Mutating a minibinder against a Colletotrichum Clr5 domain-containing protein

Target sequence: MGSSHSVTSKPNGYYGLQDISSYAAKLRSTPYYVQQVLQLAKSQQDRFHRIFDEESESNYRIKRGWEMDKYQARQTLAGRKLRRSIRDMDREMAHQLRVNHNKFRARKQRALDVFKYEWKHNNLARRYPYWGRNLTC

Starting binder, 75 residues: MPPTLEEVLANPEDVLAVFLFMTDDRATVLVVTRSGDVVIQKLDSKEEVKSFLEGADPEIYKMIDDPERVLRMLD

In silico complex, binder last:
């Protein structure tokens, strides 16, 4: 997130200035249980935004760190030693990116579990009885 | 019986909000209508998510948060 100013500001999260105003008005003019659905869904969208942005920033830091290490290696090594060093760095970078991916995948799954809990806690499962299984990805 | 996702999205003028909660290889789609219908559906594969986004009515696509980022993630 910290590196991008435009990621969250356009279609859904933005809704346009009219869409933001319209969203607030729609919220006020809907039945209470629909208001709760929209509030929970928006909160979940915000969680996913943060997770996506954090993952992107974490991946960027991993890749940039290894690019710096590769640059250092190119200044100090040559030939077979350099090629082996670069290969080892690329293997470790791929490993770190896989670990990072799995970390953020788990966070997204936990966010979906939180959403399912919030749905039940707000009695939305009684109002919308068909959705329990679809709230867990 | 709740309406299907396809039935709800066939009337984009009635759609109030569309949310997509994407994980690595699947997503949860949540749609709310002006009439108060709520549809939640799993998209259980990268292919289903891609098909949903690529086939969406332009008005629906506009409601989805950063759909281009999601499409890039599927590649």
């Amino acid at each position: 997130m910290g590196s991008s100013h435009s990621v969250t500001s356009k279609p859904n999260g933005y809704y346009g200035l009219q869409d933001i105003s319209s969203y607030a008005a729609k919220l006020r003019s809907t039945p209470y249980y629909v208001q709760q659905v929209l509030q929970l869904a928006k909160s979940q969208q915000d969680r996913f935004h943060r997770i996506f942005d954090e993952e992107s920033e974490s991946n960027y830091r991993i890749k940039r760190g290894w690019e710096m290490d590769k640059y250092q290696a190119r200044q100090t090594l040559a030939g077979r030693k350099l090629r082996r060093s670069i290969r080892d760095m690329d293997r470790e970078m791929a490993h770190q990116l896989r670990v990072n991916h799995n970390k953020f995948r788990a966070r997204k799954q936990r966010a979906l579990d939180v959403f399912k809990y919030e749905w039940k806690h707000n009695n939305l499962a009684r109002r919308y009885p068909y959705w329990g299984r679809n709230l867990t990805c | 019986m709740p309406p299907t996702l396809e039935e709800v999205l066939a009337n984009p003028e009635d759609v109030l909000a569309v949310f997509l909660f994407m994980t690595d290889d699947r997503a949860t789609v949540l749609v709310v209508t002006r009439s108060g219908d709520v549809v939640i559906q799993k998209l259980d594969s990268k292919e289903e998510v891609k098909s949903f986004l690529e086939g969406a009515d332009p008005e629906i696509y506009k409601m989805i948060d950063d759909p281009e980022r999601v499409l890039r993630m599927l590649d």

The target site is largely helical. Binder strand 1 lies against Leu38, Ala41, Gln45, Phe48 and Leu112, strand 2 reaches Phe115, and strand 3 runs beside a loop carrying Tyr128, Trp131 and Asn134. Binder helix 4 meets Phe52 and Asp53.

All structures and binding effects described here come from computation, not from experiment. Mutated residues belong to the binder, and the residues they touch belong to the target. The starting binder is the first lead.

1. The first candidate combines Val18Leu, Phe21Ile and Asp25Glu. Only Phe21 has steady contacts, with Ala41, Gln44, Gln45 and Phe48. The set is predicted to impair binding and is dropped. The pose shifts and Ile21 loses Gln45 and Phe48, suggesting that this spot suits a larger side chain.

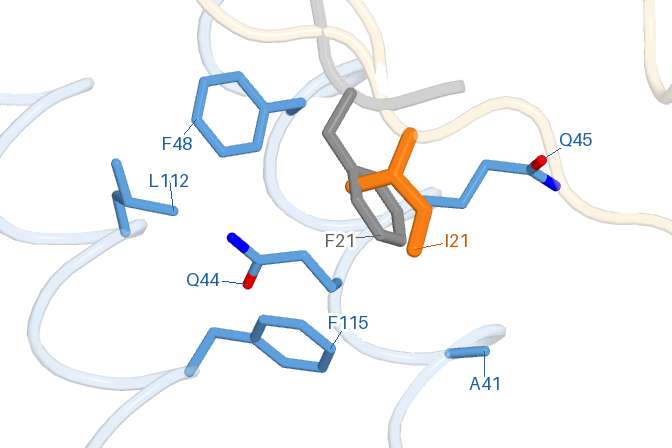
Phe21Ile near Ala41, Gln44, Gln45 and Phe48, with the old side chain gray, the new one orange and target residues blue. Only one of the repeated predictions is pictured each time, with dashes for its possible hydrogen bonds; some don't hold up in repeat predictions, and the text doesn't count them.

2. Ala17Gly changes a residue that grazes Leu38, and Thr23Ile one that rests on Lys108 and Leu112. This better predicted binder becomes the current lead. Ile23 packs against Leu112, plausibly a better match than polar threonine, while binder Leu16 gains Thr30 and Leu38. Either mutation could be responsible.

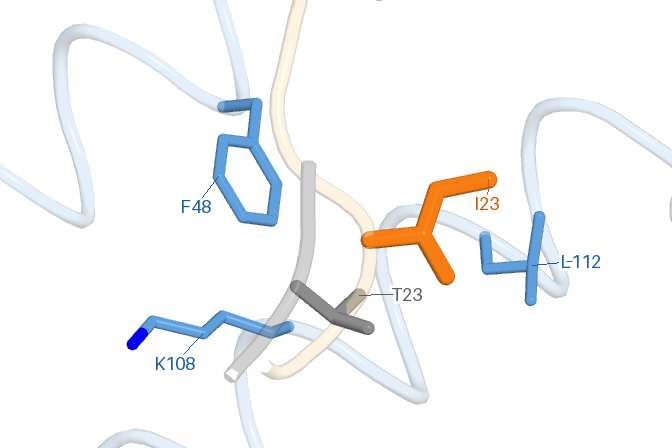
Thr23Ile near Phe48, Lys108 and Leu112.

3. Phe19Asn comes with Ser35Pro and Glu59Arg. Phe19 covers Asn12, Leu38, Ala41 and Lys42, while the other two lack steady partners. Predicted binding diminishes sharply, and the lead stands. No reliable complex emerges, perhaps because asparagine cannot replace the ring's nonpolar surface.

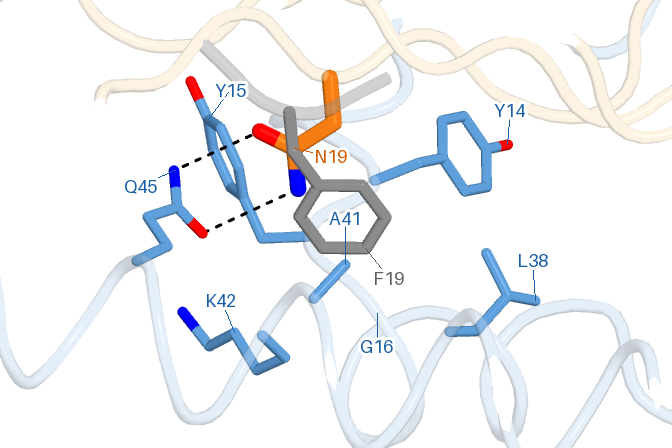
Phe19Asn near Leu38, Ala41 and Lys42.

4. Asp65Pro and Asp66Gly alter a loop. Asp65 forms a salt bridge with target Lys42 but sits near the like-charged Asp46, and Asp66 has no steady partner. The pair is predicted to boost binding and joins the lead. Pro65 rests on Gln45 and its backbone hydrogen-bonds to His49, which Gly66 brushes. Relieved repulsion or a better loop shape may explain the gain.

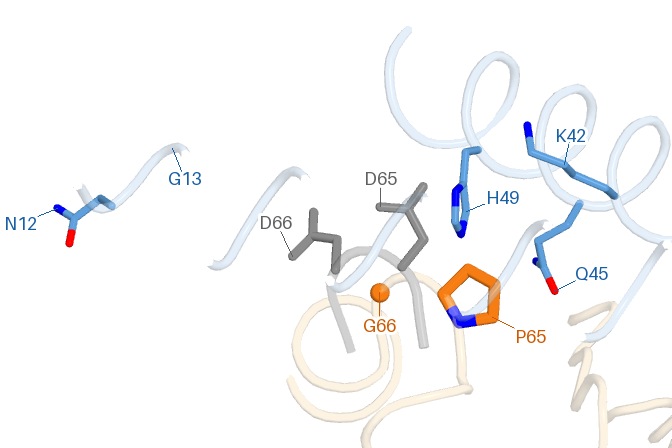
Asp65Pro and Asp66Gly near Lys42, Gln45 and His49.

5. Next are Phe19Gln, Ile23Val and Gln41Glu. In the current lead, Phe19 touches Leu38, Ala41 and Lys42; Ile23 touches Phe48, Arg105, Lys108, Gln109 and Leu112; and Gln41 has no steady contact. This much poorer predicted binder is discarded. It finds no dependable pose, and a polar residue at 19 is again a suspect.

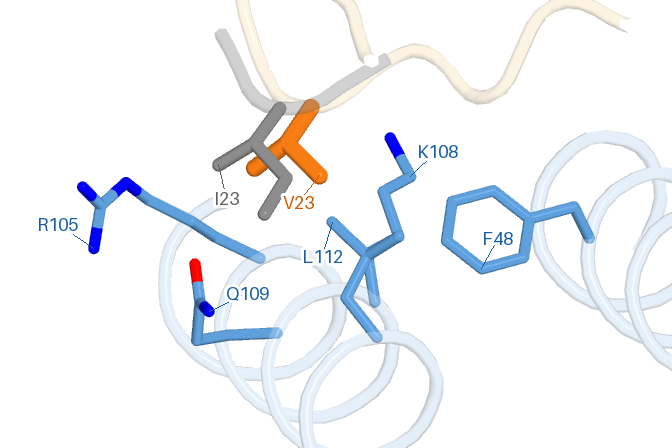
Ile23Val near Phe48, Arg105, Lys108, Gln109 and Leu112.

6. Phe21His replaces a ring lying against Gln44, Gln45, Phe48 and Phe115, and Leu30Ile changes another neighbor of Phe115. They are predicted to impair binding severely and are not kept. Ile30 retains Phe115, but His21 meets only Phe48 and Leu112. The smaller, more polar ring probably fills this space less well.

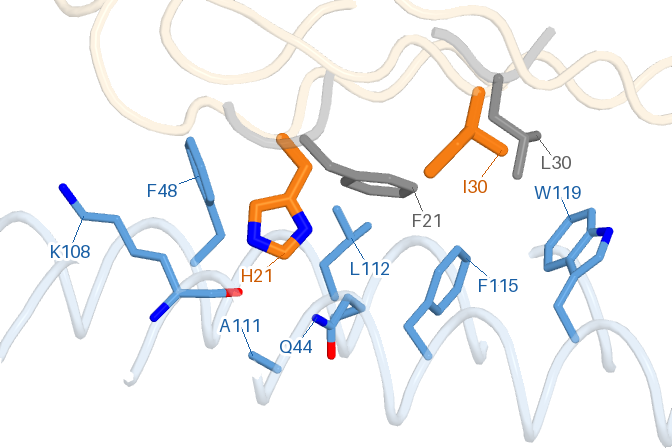
Phe21His and Leu30Ile near Gln44, Phe48, Leu112 and Phe115.

7. This candidate carries Pro2Val, Leu20Ile and Asp24Tyr. Pro2 touches Tyr130, the Leu20 backbone bonds to Gln45, and Asp24 pairs with His101 and Arg105. Predicted binding is essentially unchanged, so the lead stays. Val2 loses contact and Ile20 keeps the backbone bond. Tyr24 hydrogen-bonds to Glu55 and the backbones of His101 and Arg105, possibly offsetting the lost salt bridge.

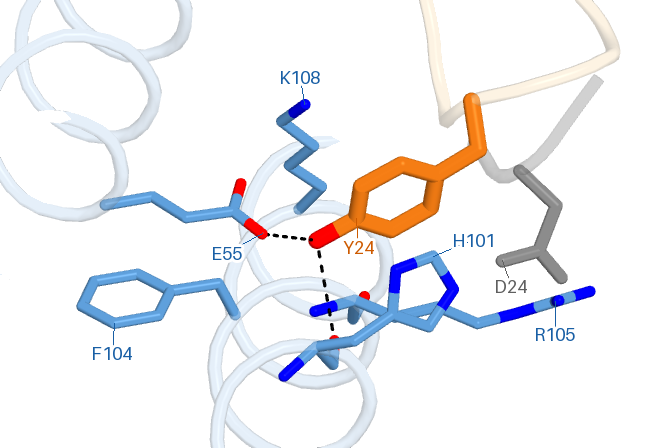
Asp24Tyr near Glu55, His101 and Arg105.

8. Phe19Val and Phe21His replace both rings facing the helix from Leu38 to Phe48, while Arg34Glu reverses a charge beside Lys26. The result is a far poorer predicted binder and is set aside. With no credible pose to inspect, one can only infer that losing the rings outweighs any charge benefit.

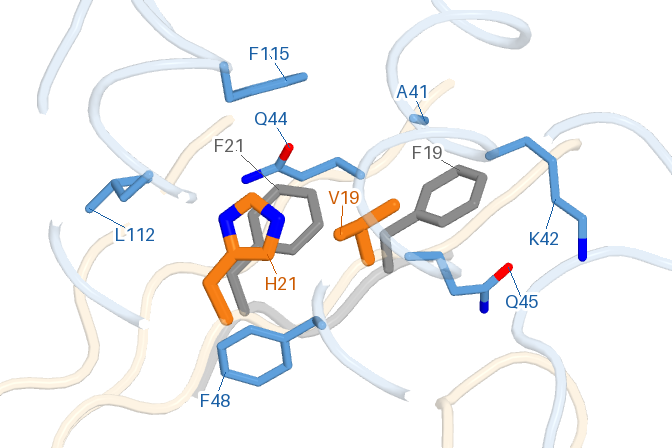
Phe21His and Phe19Val near Ala41, Lys42, Gln45 and Phe48.

9. Phe19Thr, at the Leu38, Ala41 and Lys42 patch, is paired with Ile40Phe, where isoleucine touches Trp131. The pair is predicted to diminish binding greatly and is rejected. Phe40 keeps Trp131 and adds Asn134, but Thr19 reaches only Gln45. Uncovering the patch is the likelier cause.

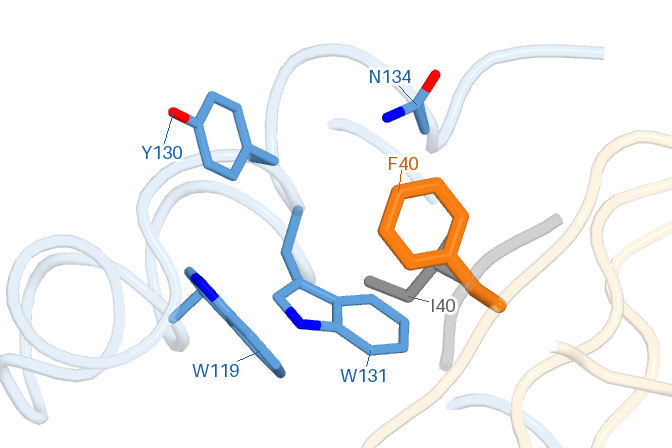
Ile40Phe near Trp131 and Asn134.

10. Leu20Ile returns with Leu30Val and Val38Glu. Leu20 bonds through its backbone to Gln45, Leu30 touches Phe115, and Val38 touches Val37, Trp119 and Tyr128. Predicted binding holds level, and the lead is retained. In a shifted pose, Val30 adds Trp119, Glu38 loses Tyr128, and binder Thr28 reaches Leu112. Gains and losses may cancel.

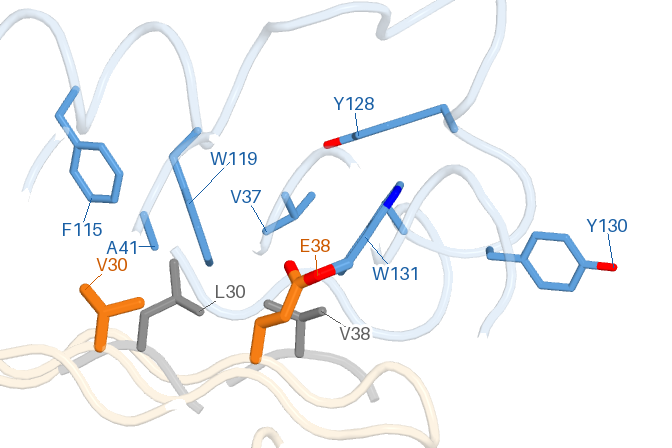
Val38Glu and Leu30Val near Val37, Phe115, Trp119 and Tyr128.

11. Ile40Phe, beside Trp131, now accompanies Arg69Glu. Arg69 lies on His49 and Phe52 and forms a salt bridge with Asp53. This candidate is a poorer predicted binder and goes no further. The pose moves, and Phe40 adds Phe115, Trp119 and Leu135, but Glu69 has no steady partner. Repulsion from Asp53 could contribute, as could the bulkier residue at 40.

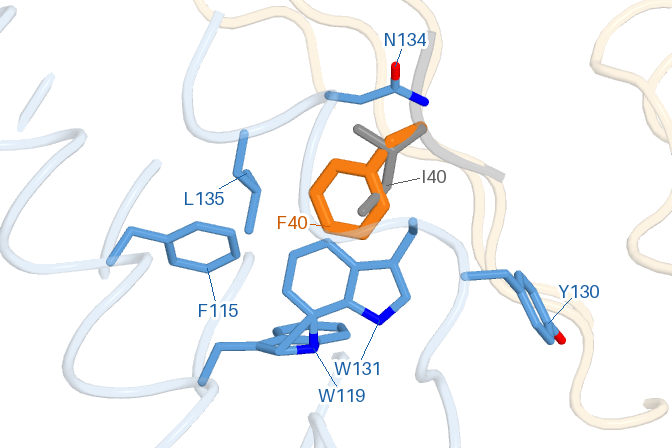
Ile40Phe near Phe115, Trp119, Trp131 and Leu135.

12. Thr33Ser, Lys42Val and Pro65Ala change residues that respectively graze Val34, touch Cys137, and meet Gln45 and His49. Together they are predicted to impair binding heavily, leaving the lead in place. No trustworthy pose results. Losing proline might loosen the loop, but the contacts do not identify a cause.

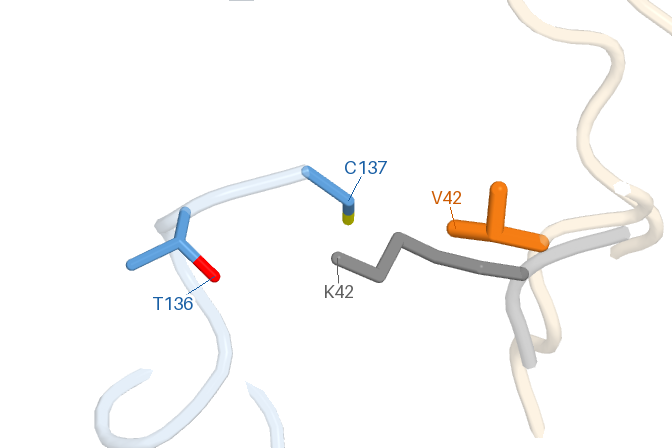
Lys42Val near Thr136 and Cys137, with the variant overlaid on the lead's pose.

13. Ile23Val shortens the side chain spanning Phe48 to Leu112, and Lys42Trp replaces the neighbor of Cys137. Predicted binding is about the same, and neither is adopted. Val23 keeps Phe48, Arg105 and Lys108, while Trp42 skims Asn134, Leu135 and Thr136. Valine thus seems tolerable, which points further toward Phe19Gln in candidate 5.

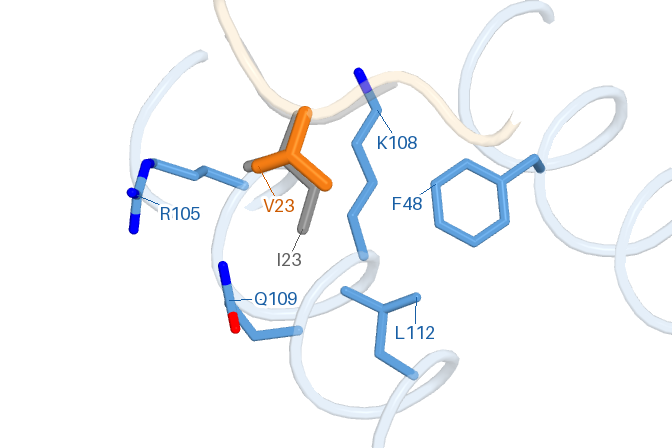
Ile23Val near Phe48, Arg105, Lys108, Gln109 and Leu112.

14. Phe21Trp enlarges the ring against Gln44, Gln45, Phe48 and Phe115, and Met22Ile changes a contact with Phe52. This comparable predicted binder does not displace the lead. Trp21 keeps those partners and adds Ala41, while Ile22 only brushes Phe48 and Lys108. A large aromatic ring appears to be what position 21 needs.

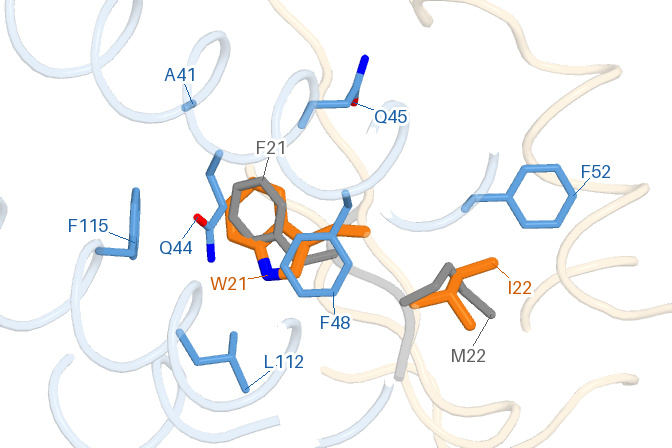
Phe21Trp and Met22Ile near Ala41, Gln45, Phe48, Phe52 and Phe115.

15. Leu16Val, Met22Arg and Arg34Glu come together. Leu16 touches Lys26, Thr30 and Leu38; Met22 touches Phe52; and Arg34 lies against the like-charged Lys26. They are predicted to diminish binding and are dropped. Glu34 hydrogen-bonds to Ser29, but Val16 loses Thr30 and Arg22 only grazes its neighbors. Thinner packing may outweigh the relieved repulsion.

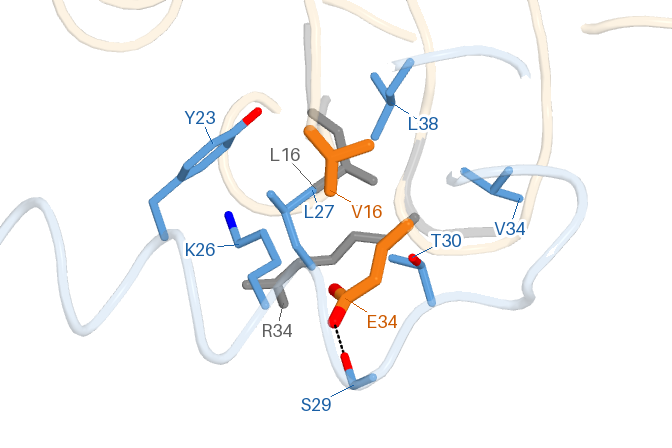
Leu16Val and Arg34Glu near Lys26, Ser29, Thr30 and Leu38.

16. Phe19Asn, Ile23Leu and Pro65Met alter residues contacting Leu38, Leu112 and Gln45 respectively, among others. Predicted binding falls steeply, and the lead is unchanged. The complex has no convincing pose. Losing Phe19 fits the earlier pattern, though the other mutations may contribute.

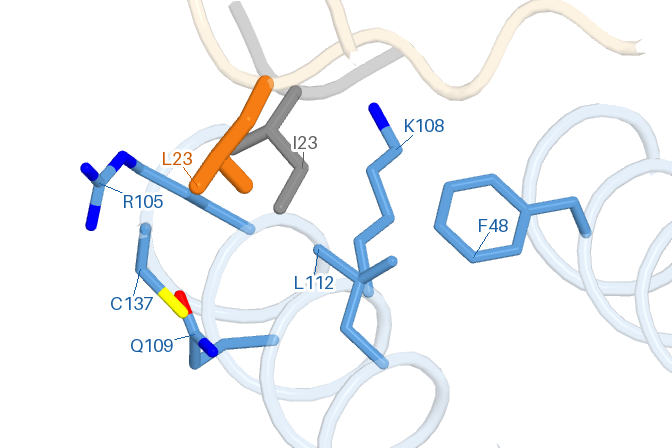
Ile23Leu near Phe48, Arg105, Lys108 and Leu112.

17. Arg34Trp, Ile40Met and Gly66Thr replace the neighbors of Lys26, Trp131 and His49 respectively. The combination is predicted to impair binding and is not carried forward. Trp34 spreads over Tyr23, Lys26, Leu27 and Thr30, but the pose shifts and Met40 trades Trp131 for Leu135. Binder Leu16 loses Lys26 and Thr30, so the new ring may gain contact at its expense.

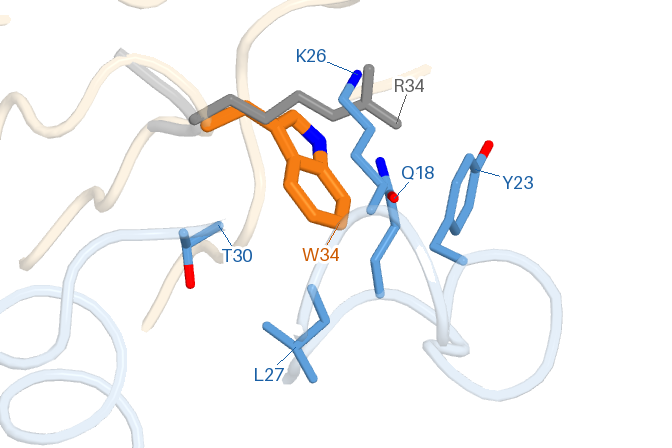
Arg34Trp near Tyr23, Lys26, Leu27 and Thr30.

18. Val32Ala trims a side chain resting on Val37 and Leu38, and Thr33Arg enlarges one that grazes Val34. This far poorer predicted binder is discarded. It yields no reliable pose, which could reflect a nonpolar gap, crowding by arginine, or both.

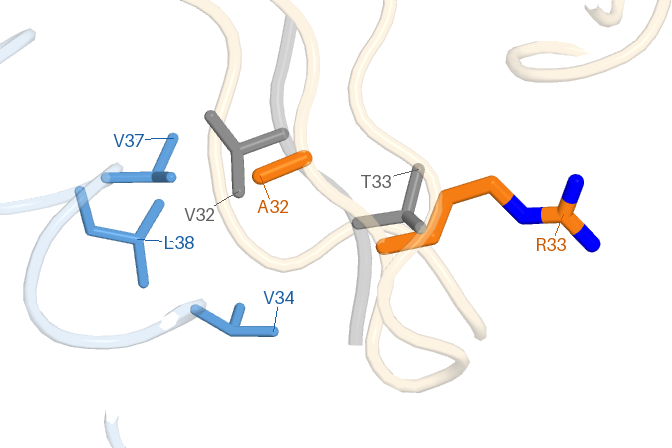
Val32Ala and Thr33Arg near Val34, Val37 and Leu38.

19. Thr28Ile and Lys62Glu change residues without steady contacts, while Met73Glu changes one touching Phe52. The trio is predicted to improve binding and becomes the lead. Ile28 packs against Leu112, Leu135, Thr136 and Cys137. Glu73 keeps Phe52 and forms a salt bridge with Lys108, while Glu62 has no steady partner. Both the nonpolar packing and the charge pair plausibly help, but neither is tested alone.

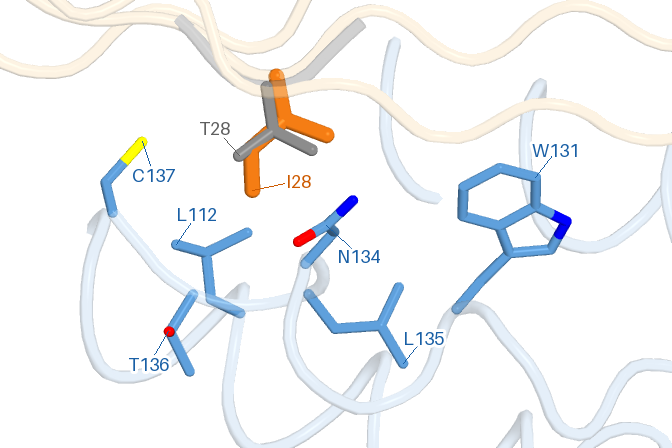
Thr28Ile near Leu112, Leu135, Thr136 and Cys137.

Candidate 19 is the best overall, a far better predicted binder than the start, with a confidently modelled interface. It carries Ala17Gly, Thr23Ile, Thr28Ile, Lys62Glu, Asp65Pro, Asp66Gly and Met73Glu.

Final sequence: MPPTLEEVLANPEDVLGVFLFMIDDRAIVLVVTRSGDVVIQKLDSKEEVKSFLEGADPEIYEMIPGPERVLRELD

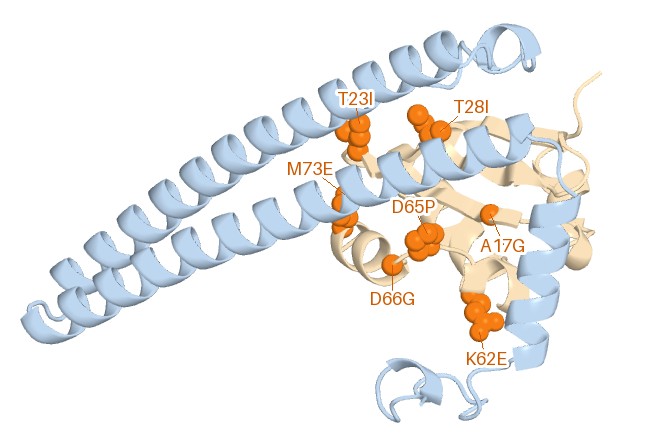
The final complex, with the target pale blue, the binder pale orange and side chains that differ from the start as orange spheres.

For this target, the predictions favor a nonpolar strand surface anchored by phenylalanine at binder position 19, over Leu38, Ala41 and Lys42, and phenylalanine or tryptophan at 21, against Gln45 and Phe48. Branched nonpolar residues surround them: Ile23 and Ile28 by target Leu112, Leu16 and Val32 by target Leu38, and Ile40 by target Trp131. At the edges, the favored design places Pro65 against target Gln45 and His49, Arg69 opposite target Asp53, and Glu73 opposite target Lys108.

The predictions argue against smaller or polar residues at 19 and 21 and, less firmly, against trimming Val32, replacing Ile40 or making position 69 acidic. Because every candidate combines mutations, these preferences remain inferences.